Target, an Lrp/AsnC family transcriptional regulator from an unclassified Streptomyces: MSESVALDPVDLQILRLLQNDARTTYRDLAAEIGIAASTCLDRVARMRRSGIILGNRLSLDPAKLGRGLEALLLVQVRPHRRELIGPFVERVRSLPASRAVFHLTGPDDYLVHVAVSDPGELQRLVLDEFTSRREVARVETRLIFQEWDCGPLLPPTSAG

Starting binder, a nanobody (VHH): QVQLVESGGGVVQPGRSLRLSCAASGFTSSPALMGWYRQAPGKQRELVARIYIIGGKINYADSVKGRFTISRDNSKNTMYLQMNSLKPEDTAVYYCAAIFTTPDGNLDVYWGQGTQVTVSS

The predicted pose of the binder on its target:
């Protein structure tokens, strides 16, 4: 069985520390783990080359940016409109309010996470960008009351 | 039909208090969210406080934390905003808003007409 993620315990420690604070220098990272700085650099470089580490991004509070009203939109696309999937996804990804888009199985085709400033903006967004569009059959809106961050992303243990 | 009516606005001196009320009528279900928003002249409308009806989570704008308190009287379907230690920067039209989601996930949004709050010496 192929191990698509071949990370050893040192690699996992690096990933844990970097997910907690991406600004950690290689020197500090190496000191925390107890390895040479050059070894730490080589391991991080390998994980970047292999695509395990995609880059660094800021973690922002949407409420502090005036987008504290969040919802999930469950979107059903009209049947037999497969040529519209690409354009629909690209349009929705470009909306300032969109935070994530998922293509799903089941009765709804997409889940769109949006963040807006107030109820009027939410209503206009849903109407103008979803409900009124020819490719959209229906939209179900679920308000997000609370979102919790989860622990660091690490590979599963081998379960056989 | 759902109507939201604000009251309690007025002109007050800095440091004083006002209590805004938002009376909701004509609804057949409880809202999912209610809140207060304000718009000062030349500025965009901004959140003041909101309460998620299920779960009771409350969010305040940083500028009003510790001074303003949102509350609700479930028996009267009335939301309140107690505004203490008012500052000139609090001068704005204050709007009540409510979001209803139906069992099928449709979204209905209602706004009051607004009540003026003016804080000046």
């Amino acid at each position: 069985m192929s191990e698509s993620v071949a990370l050893d315990p040192v690699d996992l420690q690096i990933l844990r520390l970097l997910q907690n604070d991406a600004r950690t220098t290689y020197r500090d990272l190496a000191a925390e783990i107890g390895i040479a700085a050059s070894t730490c650099l080589d391991r991080v470089a390998r994980m970047r080359r292999s695509g395990i580490i995609l880059g660094n991004r800021l973690s922002l509070d949407p409420a502090k940016l005036g987008r504290g009203l969040e919802a999930l939109l469950l979107v059903q696309v009209r049947p037999h409109r497969r040529e519209l999937i690409g354009p629909f996804v690209e349009r929705v990804r470009s909306l300032p309010a969109s935070r994530a888009v998922f293509h799903l199985t089941g009765p709804d085709d997409y889940l769109v996470h949006v963040a807006v400033s107030d109820p009027g903006e939410l209503q206009r967004l849903v109407l103008d960008e979803f409900t009124s569009r020819r490719e959209v059959a229906r939209v179900e809106t679920r308000l997000i009351f609370q979102e919790w961050d989860c622990g660091p992303l690490l590979p599963p243990t081998s379960a056989g | 039909q759902v109507q939201l009516v604000e009251s309690g606005g007025g002109v007050v001196q800095p440091g004083r208090s006002l209590r805004l009320s938002c009376a909701a009528s004509g609804f057949t279900s409880s809202p999912a969210l209610m809140g207060w928003y304000r718009q000062a002249p030349g500025k965009q409308r901004e959140l003041v406080a909101r309460i998620y009806i299920i779960g009771g989570k409350i969010n305040y704008a940083d500028s009003v934390k510790g001074r303003f308190t949102i509350s609700r009287d479930n028996s009267k379907n009335t939301m309140y905003l107690q505004m203490n230690s008012l500052k000139p920067e609090d001068t704005a039209v204050y709007y009540c808003a409510a979001i209803f989601t139906t069992p099928d996930g449709n979204l209905d949004v209602y706004w009051g007409q607004g009540t003026q709050v003016t804080v000046s010496s």

The site on the target brings together helix residues (Lys64, Pro119, Gly120, Leu122, Gln123, Val126), strand residues (Leu69, Arg138 to Thr141, Leu143) and loop residues (Gly68, Ser117, Asp118, Ile144 to Gln146). Numbering runs sequentially along each chain and follows no antibody scheme.

Each variant is made from, and compared with, the parent sequence, meaning the best design so far. All structures and binding outcomes are computational estimates, and none has been measured.

## Variant 1: Val109→Ala

What happens when Val109, in the binder's CDR3, shrinks to alanine?

Prediction: The mutation is expected to be tolerated, and the parent sequence stays as it is. Valine rests against target Pro119 and Gln123, and alanine reaches both as well. The two extra methyl groups of valine therefore seem to add little.

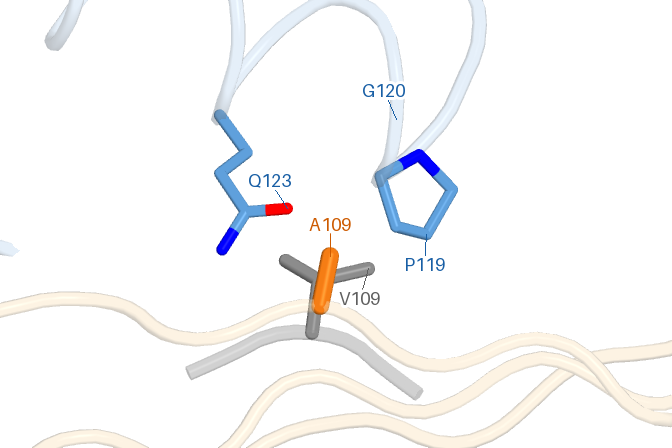
Val109→Ala beside target Pro119, Gly120 and Gln123, with the old side chain in gray, the new one in orange and target residues in blue. These views use one predicted model apiece and draw its polar contacts as dashes; the text follows the consensus of the predictions, so the two can differ.

## Variant 2: Arg50→Leu

How does the binder respond to leucine in place of Arg50 in CDR2?

Prediction: Binding is predicted to weaken sharply, so arginine stays. Arg50 hydrogen-bonds to the backbone of target Gly68 and lies against target Leu69. Leucine's side chain cannot form that bond and puts a hydrophobic group where a charged one was. The variant has no reliably modelled pose, so it is unclear which difference matters.

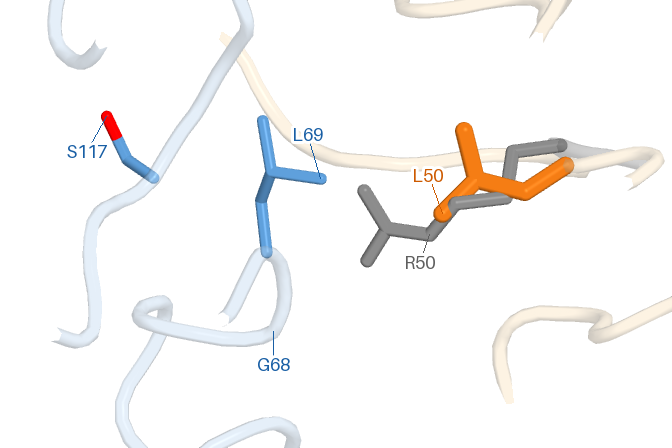
Arg50→Leu with target Gly68, Leu69 and Ser117.

## Variant 3: Gly55→Val

What does a valine side chain do at Gly55 of the binder's CDR2?

Prediction: It is predicted to strengthen binding, and Val55 enters the parent sequence. Glycine has no lasting contact with the target, whereas valine meets the ring of target Phe145. Binder Ile54 loses its own contact with that ring, which suggests that position 55 is the better place from which to cover this hydrophobic surface.

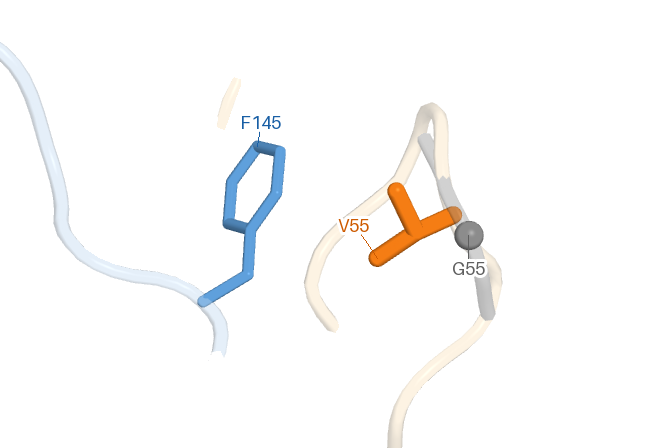
Gly55→Val next to target Phe145.

## Variant 4: Asp108→Ser/Val109→Ile

What if neighbouring CDR3 residues change together, Asp108 to serine and Val109 to isoleucine?

Prediction: The pair is predicted to be very damaging and is dropped. In the parent sequence, Asp108 only grazes target Gln123, while Val109 sits against target Pro119 and Gln123. The variant cannot be placed on the target with confidence. Since alanine is tolerated at 109, isoleucine may be too bulky, but neither mutation is tested alone.

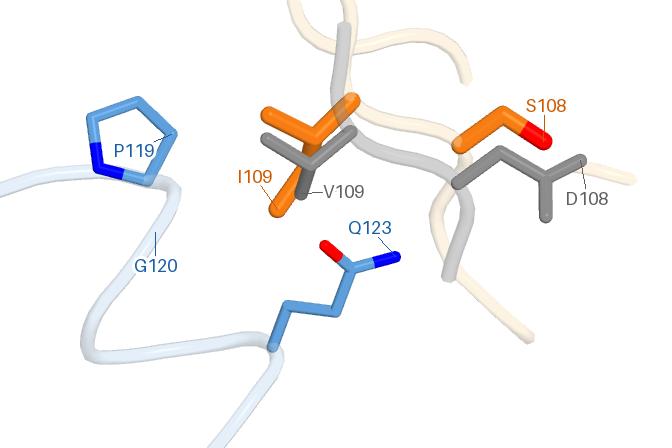
Asp108→Ser/Val109→Ile near target Pro119, Gly120 and Gln123.

## Variant 5: Ile99→Tyr

How does tyrosine compare with Ile99 in the binder's CDR3?

Prediction: Tyrosine is predicted to weaken binding greatly, and Ile99 remains. Isoleucine contacts target Pro119 and Leu143, a nonpolar surface suited to an aliphatic side chain. No dependable pose emerges with tyrosine, perhaps because its long, rigid ring and polar hydroxyl do not fit there.

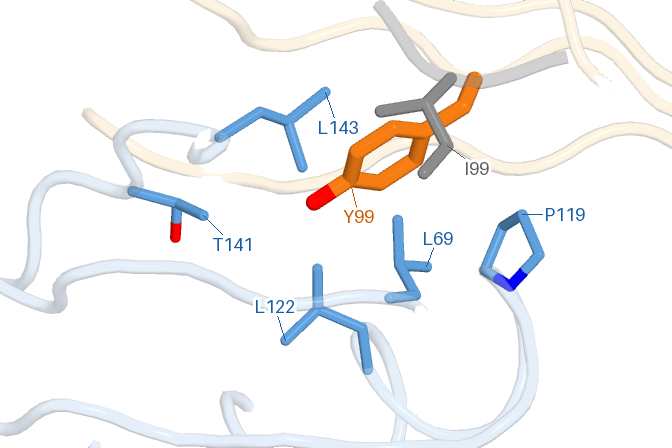
Ile99→Tyr among target Leu69, Pro119, Leu122, Thr141 and Leu143.

## Variant 6: Ile99→Val/Gly105→Lys

What follows from shortening Ile99 to valine while replacing Gly105, also in CDR3, with lysine?

Prediction: Binding is predicted to stay about the same, and neither mutation is kept. Val99 holds on to target Pro119 but no longer reaches Leu143. The backbone-to-backbone hydrogen bond between Gly105 and target Thr141 disappears. Lys105 instead lies against target Glu140 and forms a salt bridge with it, while approaching the like charge of target Arg142. These gains and losses may cancel.

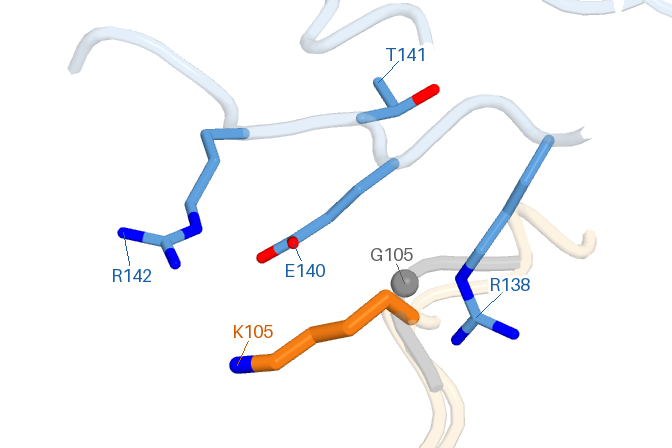
Gly105→Lys with target Arg138, Glu140, Thr141 and Arg142.

## Variant 7: Phe100→Val/Asp104→Glu

What is the effect of valine for Phe100 together with glutamate for Asp104 in the binder's CDR3?

Prediction: The combination is predicted to be advantageous, and both mutations join the parent sequence. The contacts do not explain why. Position 100 has no stable target contact before or after, and either acid at 104 only brushes target Arg138 and Glu140. An effect on loop shape is possible, but neither mutation can be credited separately.

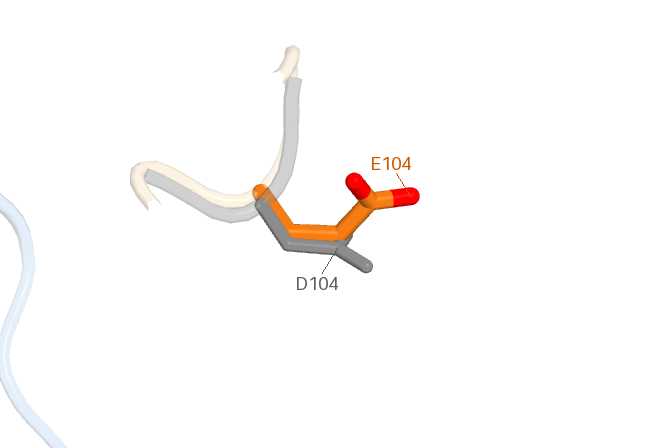
Asp104→Glu, with no target residue close enough to be drawn.

## Variant 8: Tyr52→Gln/Gly105→Glu

How does the binder fare with glutamine at Tyr52 in CDR2 and glutamate at Gly105 in CDR3?

Prediction: Much weaker binding is predicted, and the parent sequence is unchanged. Gln52 touches target Phe145, as tyrosine does, and adds a hydrogen bond to its backbone, but binder Lys57 loses its own bond to that backbone. Glu105 gives up the backbone bond to target Thr141 and finds no steady partner. Binder Lys65 also no longer sits near the like charge of target Lys64.

The cost could come from losing the aromatic ring at 52, or from losing the Thr141 bond without the salt bridge that lysine offers at 105. This variant cannot separate the two.

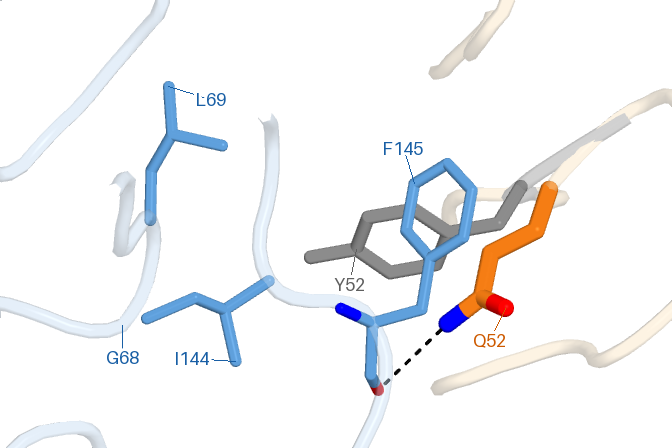
Tyr52→Gln beside target Gly68, Leu69, Ile144 and Phe145.

## Variant 9: Arg50→Tyr

What happens when binder Arg50 becomes tyrosine?

Prediction: The mutation is predicted to be strongly damaging and is set aside. The contacts do not account for this, since tyrosine keeps the hydrogen bond to the backbone of target Gly68, and binder Tyr52 gains one to the backbone of target Ile144. Taken with the leucine variant, the result hints that large, mostly hydrophobic side chains suit position 50 poorly.

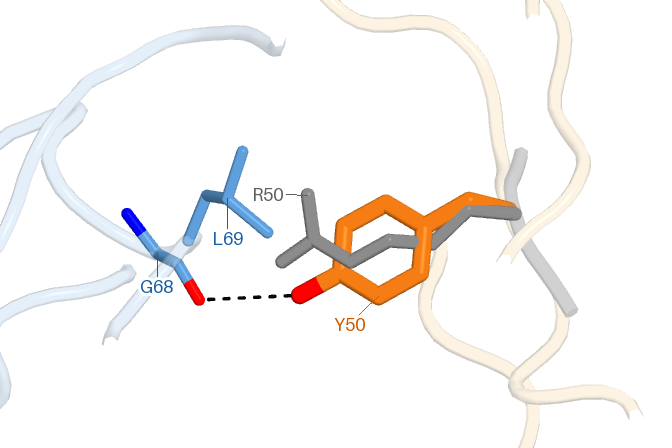
Arg50→Tyr with target Gly68 and Leu69.

## Variant 10: Asp108→Ala

What comes of trimming Asp108 in the binder's CDR3 to alanine?

Prediction: Little change in binding is predicted, and the parent sequence keeps aspartate. Neither residue is in steady contact with the target, so the charge appears dispensable. This makes Ile109 the likelier cause of the loss in variant 4, although serine need not behave like alanine.

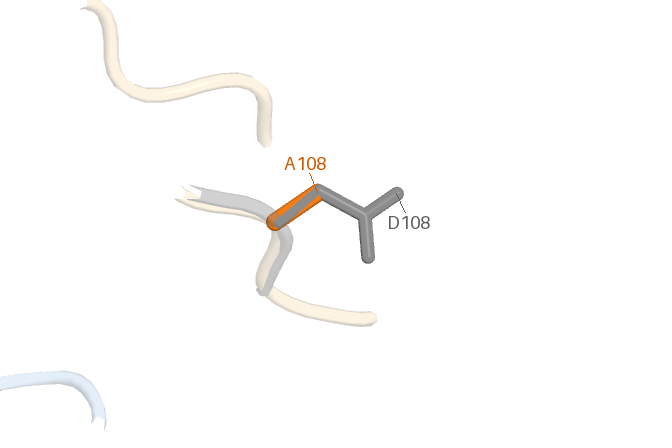
Asp108→Ala, with no target residue near enough to show.

## Variant 11: Leu107→Asp

How does aspartate do in place of Leu107 in the binder's CDR3?

Prediction: It is predicted to weaken binding severely, so leucine is retained. Leu107 nestles against target Leu122 and Val126 on the helix and Thr141 on the strand. With aspartate, the modelled complex has no trustworthy arrangement. Burying a charge on this largely nonpolar patch is probably costly, as is losing leucine's close fit.

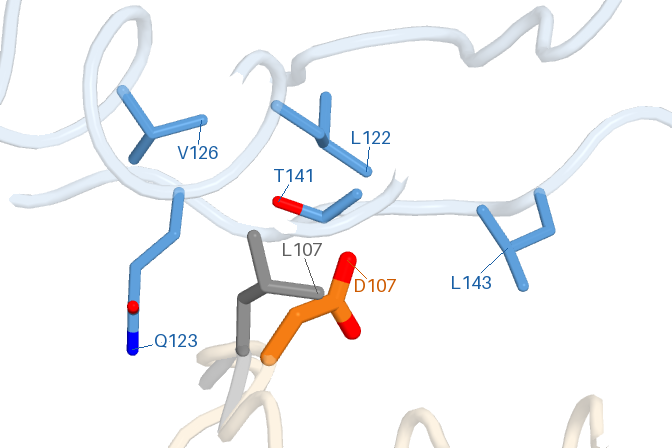
Leu107→Asp among target Leu122, Gln123, Val126, Thr141 and Leu143.

## Variant 12: Arg50→Asp

What if the charge at binder position 50 is reversed, from arginine to aspartate?

Prediction: The reversal is predicted to be tolerated, though it is not carried forward. Aspartate loses the hydrogen bond to the backbone of target Gly68 and makes no lasting contact in its place. That bond thus seems unnecessary, and its loss alone is unlikely to explain the leucine result.

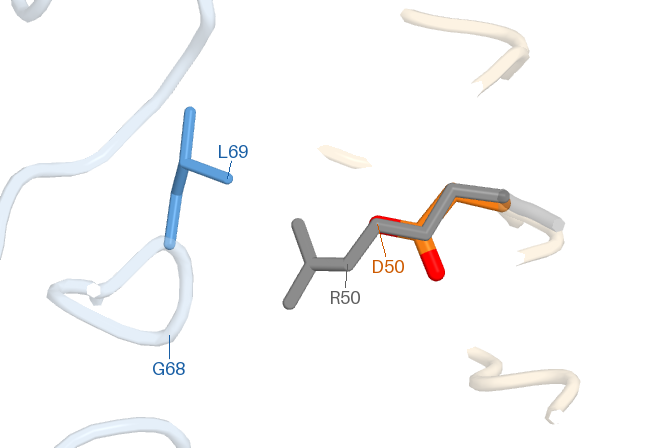
Arg50→Asp near target Gly68 and Leu69.

## Variant 13: Leu107→Tyr

What does an aromatic side chain, tyrosine, do at binder Leu107?

Prediction: A large loss of binding is predicted, and Leu107 stays. Leucine fits against target Leu122, Val126 and Thr141, whereas the tyrosine variant yields no convincing pose. Its ring may be too large for the space between helix and strand. Together with the aspartate result, this suggests that both size and nonpolar character matter.

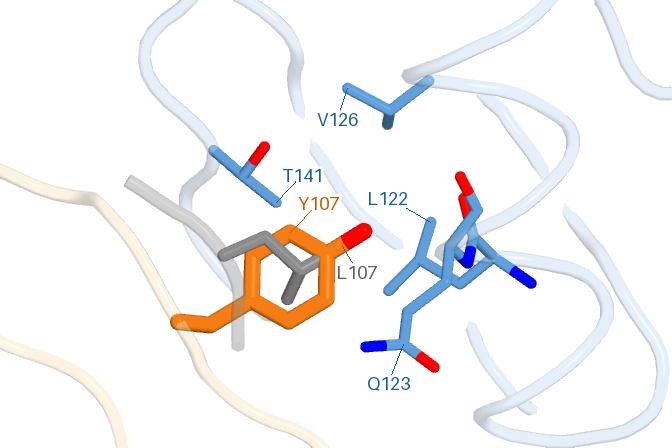
Leu107→Tyr with target Leu122, Gln123, Val126 and Thr141.

## Variant 14: Arg50→His

How does histidine compare with arginine at binder position 50?

Prediction: Predicted binding is essentially unchanged, and the parent sequence keeps Arg50. Like aspartate, histidine lacks the bond to target Gly68 and has no stable target contact. The position seems to accept charged or compact polar residues more readily than the more hydrophobic leucine and tyrosine, though the contacts do not show why.

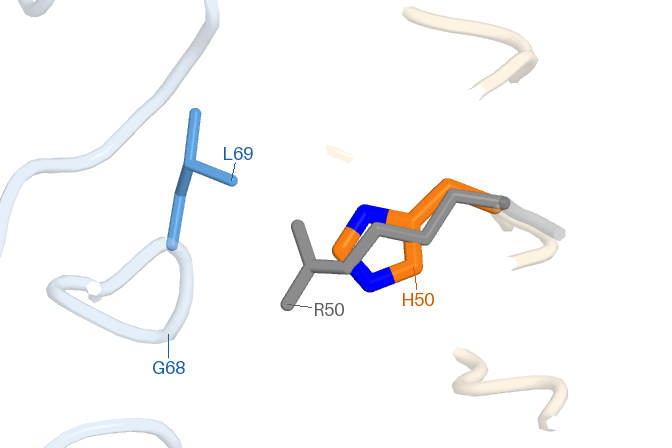
Arg50→His beside target Gly68 and Leu69.

## Variant 15: Thr101→Ile

What happens when Thr101 in the binder's CDR3 becomes isoleucine?

Prediction: The mutation is predicted to strengthen binding and is adopted. Threonine scarcely reaches target Thr141, while isoleucine settles against it. The longer, nonpolar side chain probably extends the packing around a residue that binder Gly105 and Leu107 already engage.

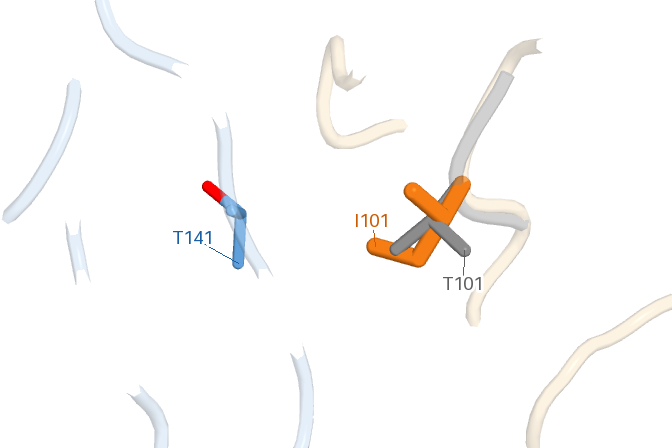
Thr101→Ile next to target Thr141.

## The resulting design

The best design overall carries Gly55→Val/Phe100→Val/Thr101→Ile/Asp104→Glu. It is predicted to bind far better than the starting nanobody, and its interface is modelled with moderate confidence.

Final sequence: QVQLVESGGGVVQPGRSLRLSCAASGFTSSPALMGWYRQAPGKQRELVARIYIIVGKINYADSVKGRFTISRDNSKNTMYLQMNSLKPEDTAVYYCAAIVITPEGNLDVYWGQGTQVTVSS

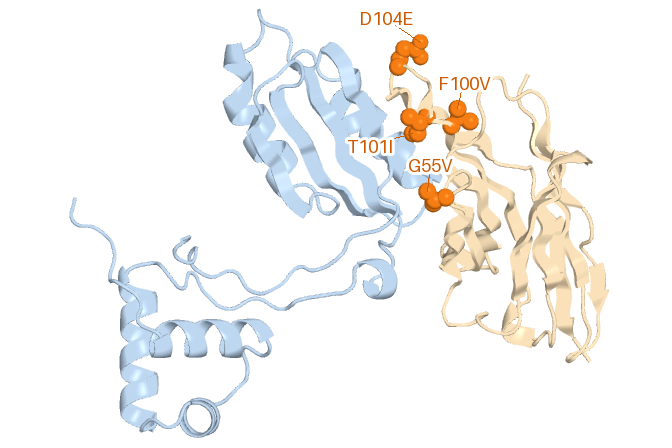
The whole final complex, with the target in pale blue, the binder in pale orange and the side chains that differ from the start as orange spheres.

## What this target wants from a binder

The predictions favor medium-sized aliphatic side chains in CDR3, where the target's helix and strands meet. Binder Ile99 covers target Leu69, Pro119 and Leu143, binder Leu107 covers target Leu122, Gln123, Val126 and Thr141, and binder Ile101 adds packing on Thr141. Valine or alanine suffices at 109. Backbone hydrogen bonds link binder Gly105 to target Thr141 and binder Glu104 to target Arg138, although Glu104 is supported only as a pair with Val100.

In CDR2, the predictions favor hydrophobic cover for target Phe145, supplied by Val55 alongside Tyr52. Other modelled contacts are untested by mutation. Binder Lys57 hydrogen-bonds to target Phe145 and Gln146, binder Asp62 pairs with target Lys64, binder Leu33 meets target Leu143, and framework Tyr37 and Trp111 rest on target Pro119.

Binder position 108 can do without its charge, and position 50 accepts arginine, aspartate or histidine. The predictions argue against leucine or tyrosine at 50, tyrosine at 99, aspartate or tyrosine at 107, and the combinations Asp108→Ser/Val109→Ile and Tyr52→Gln/Gly105→Glu.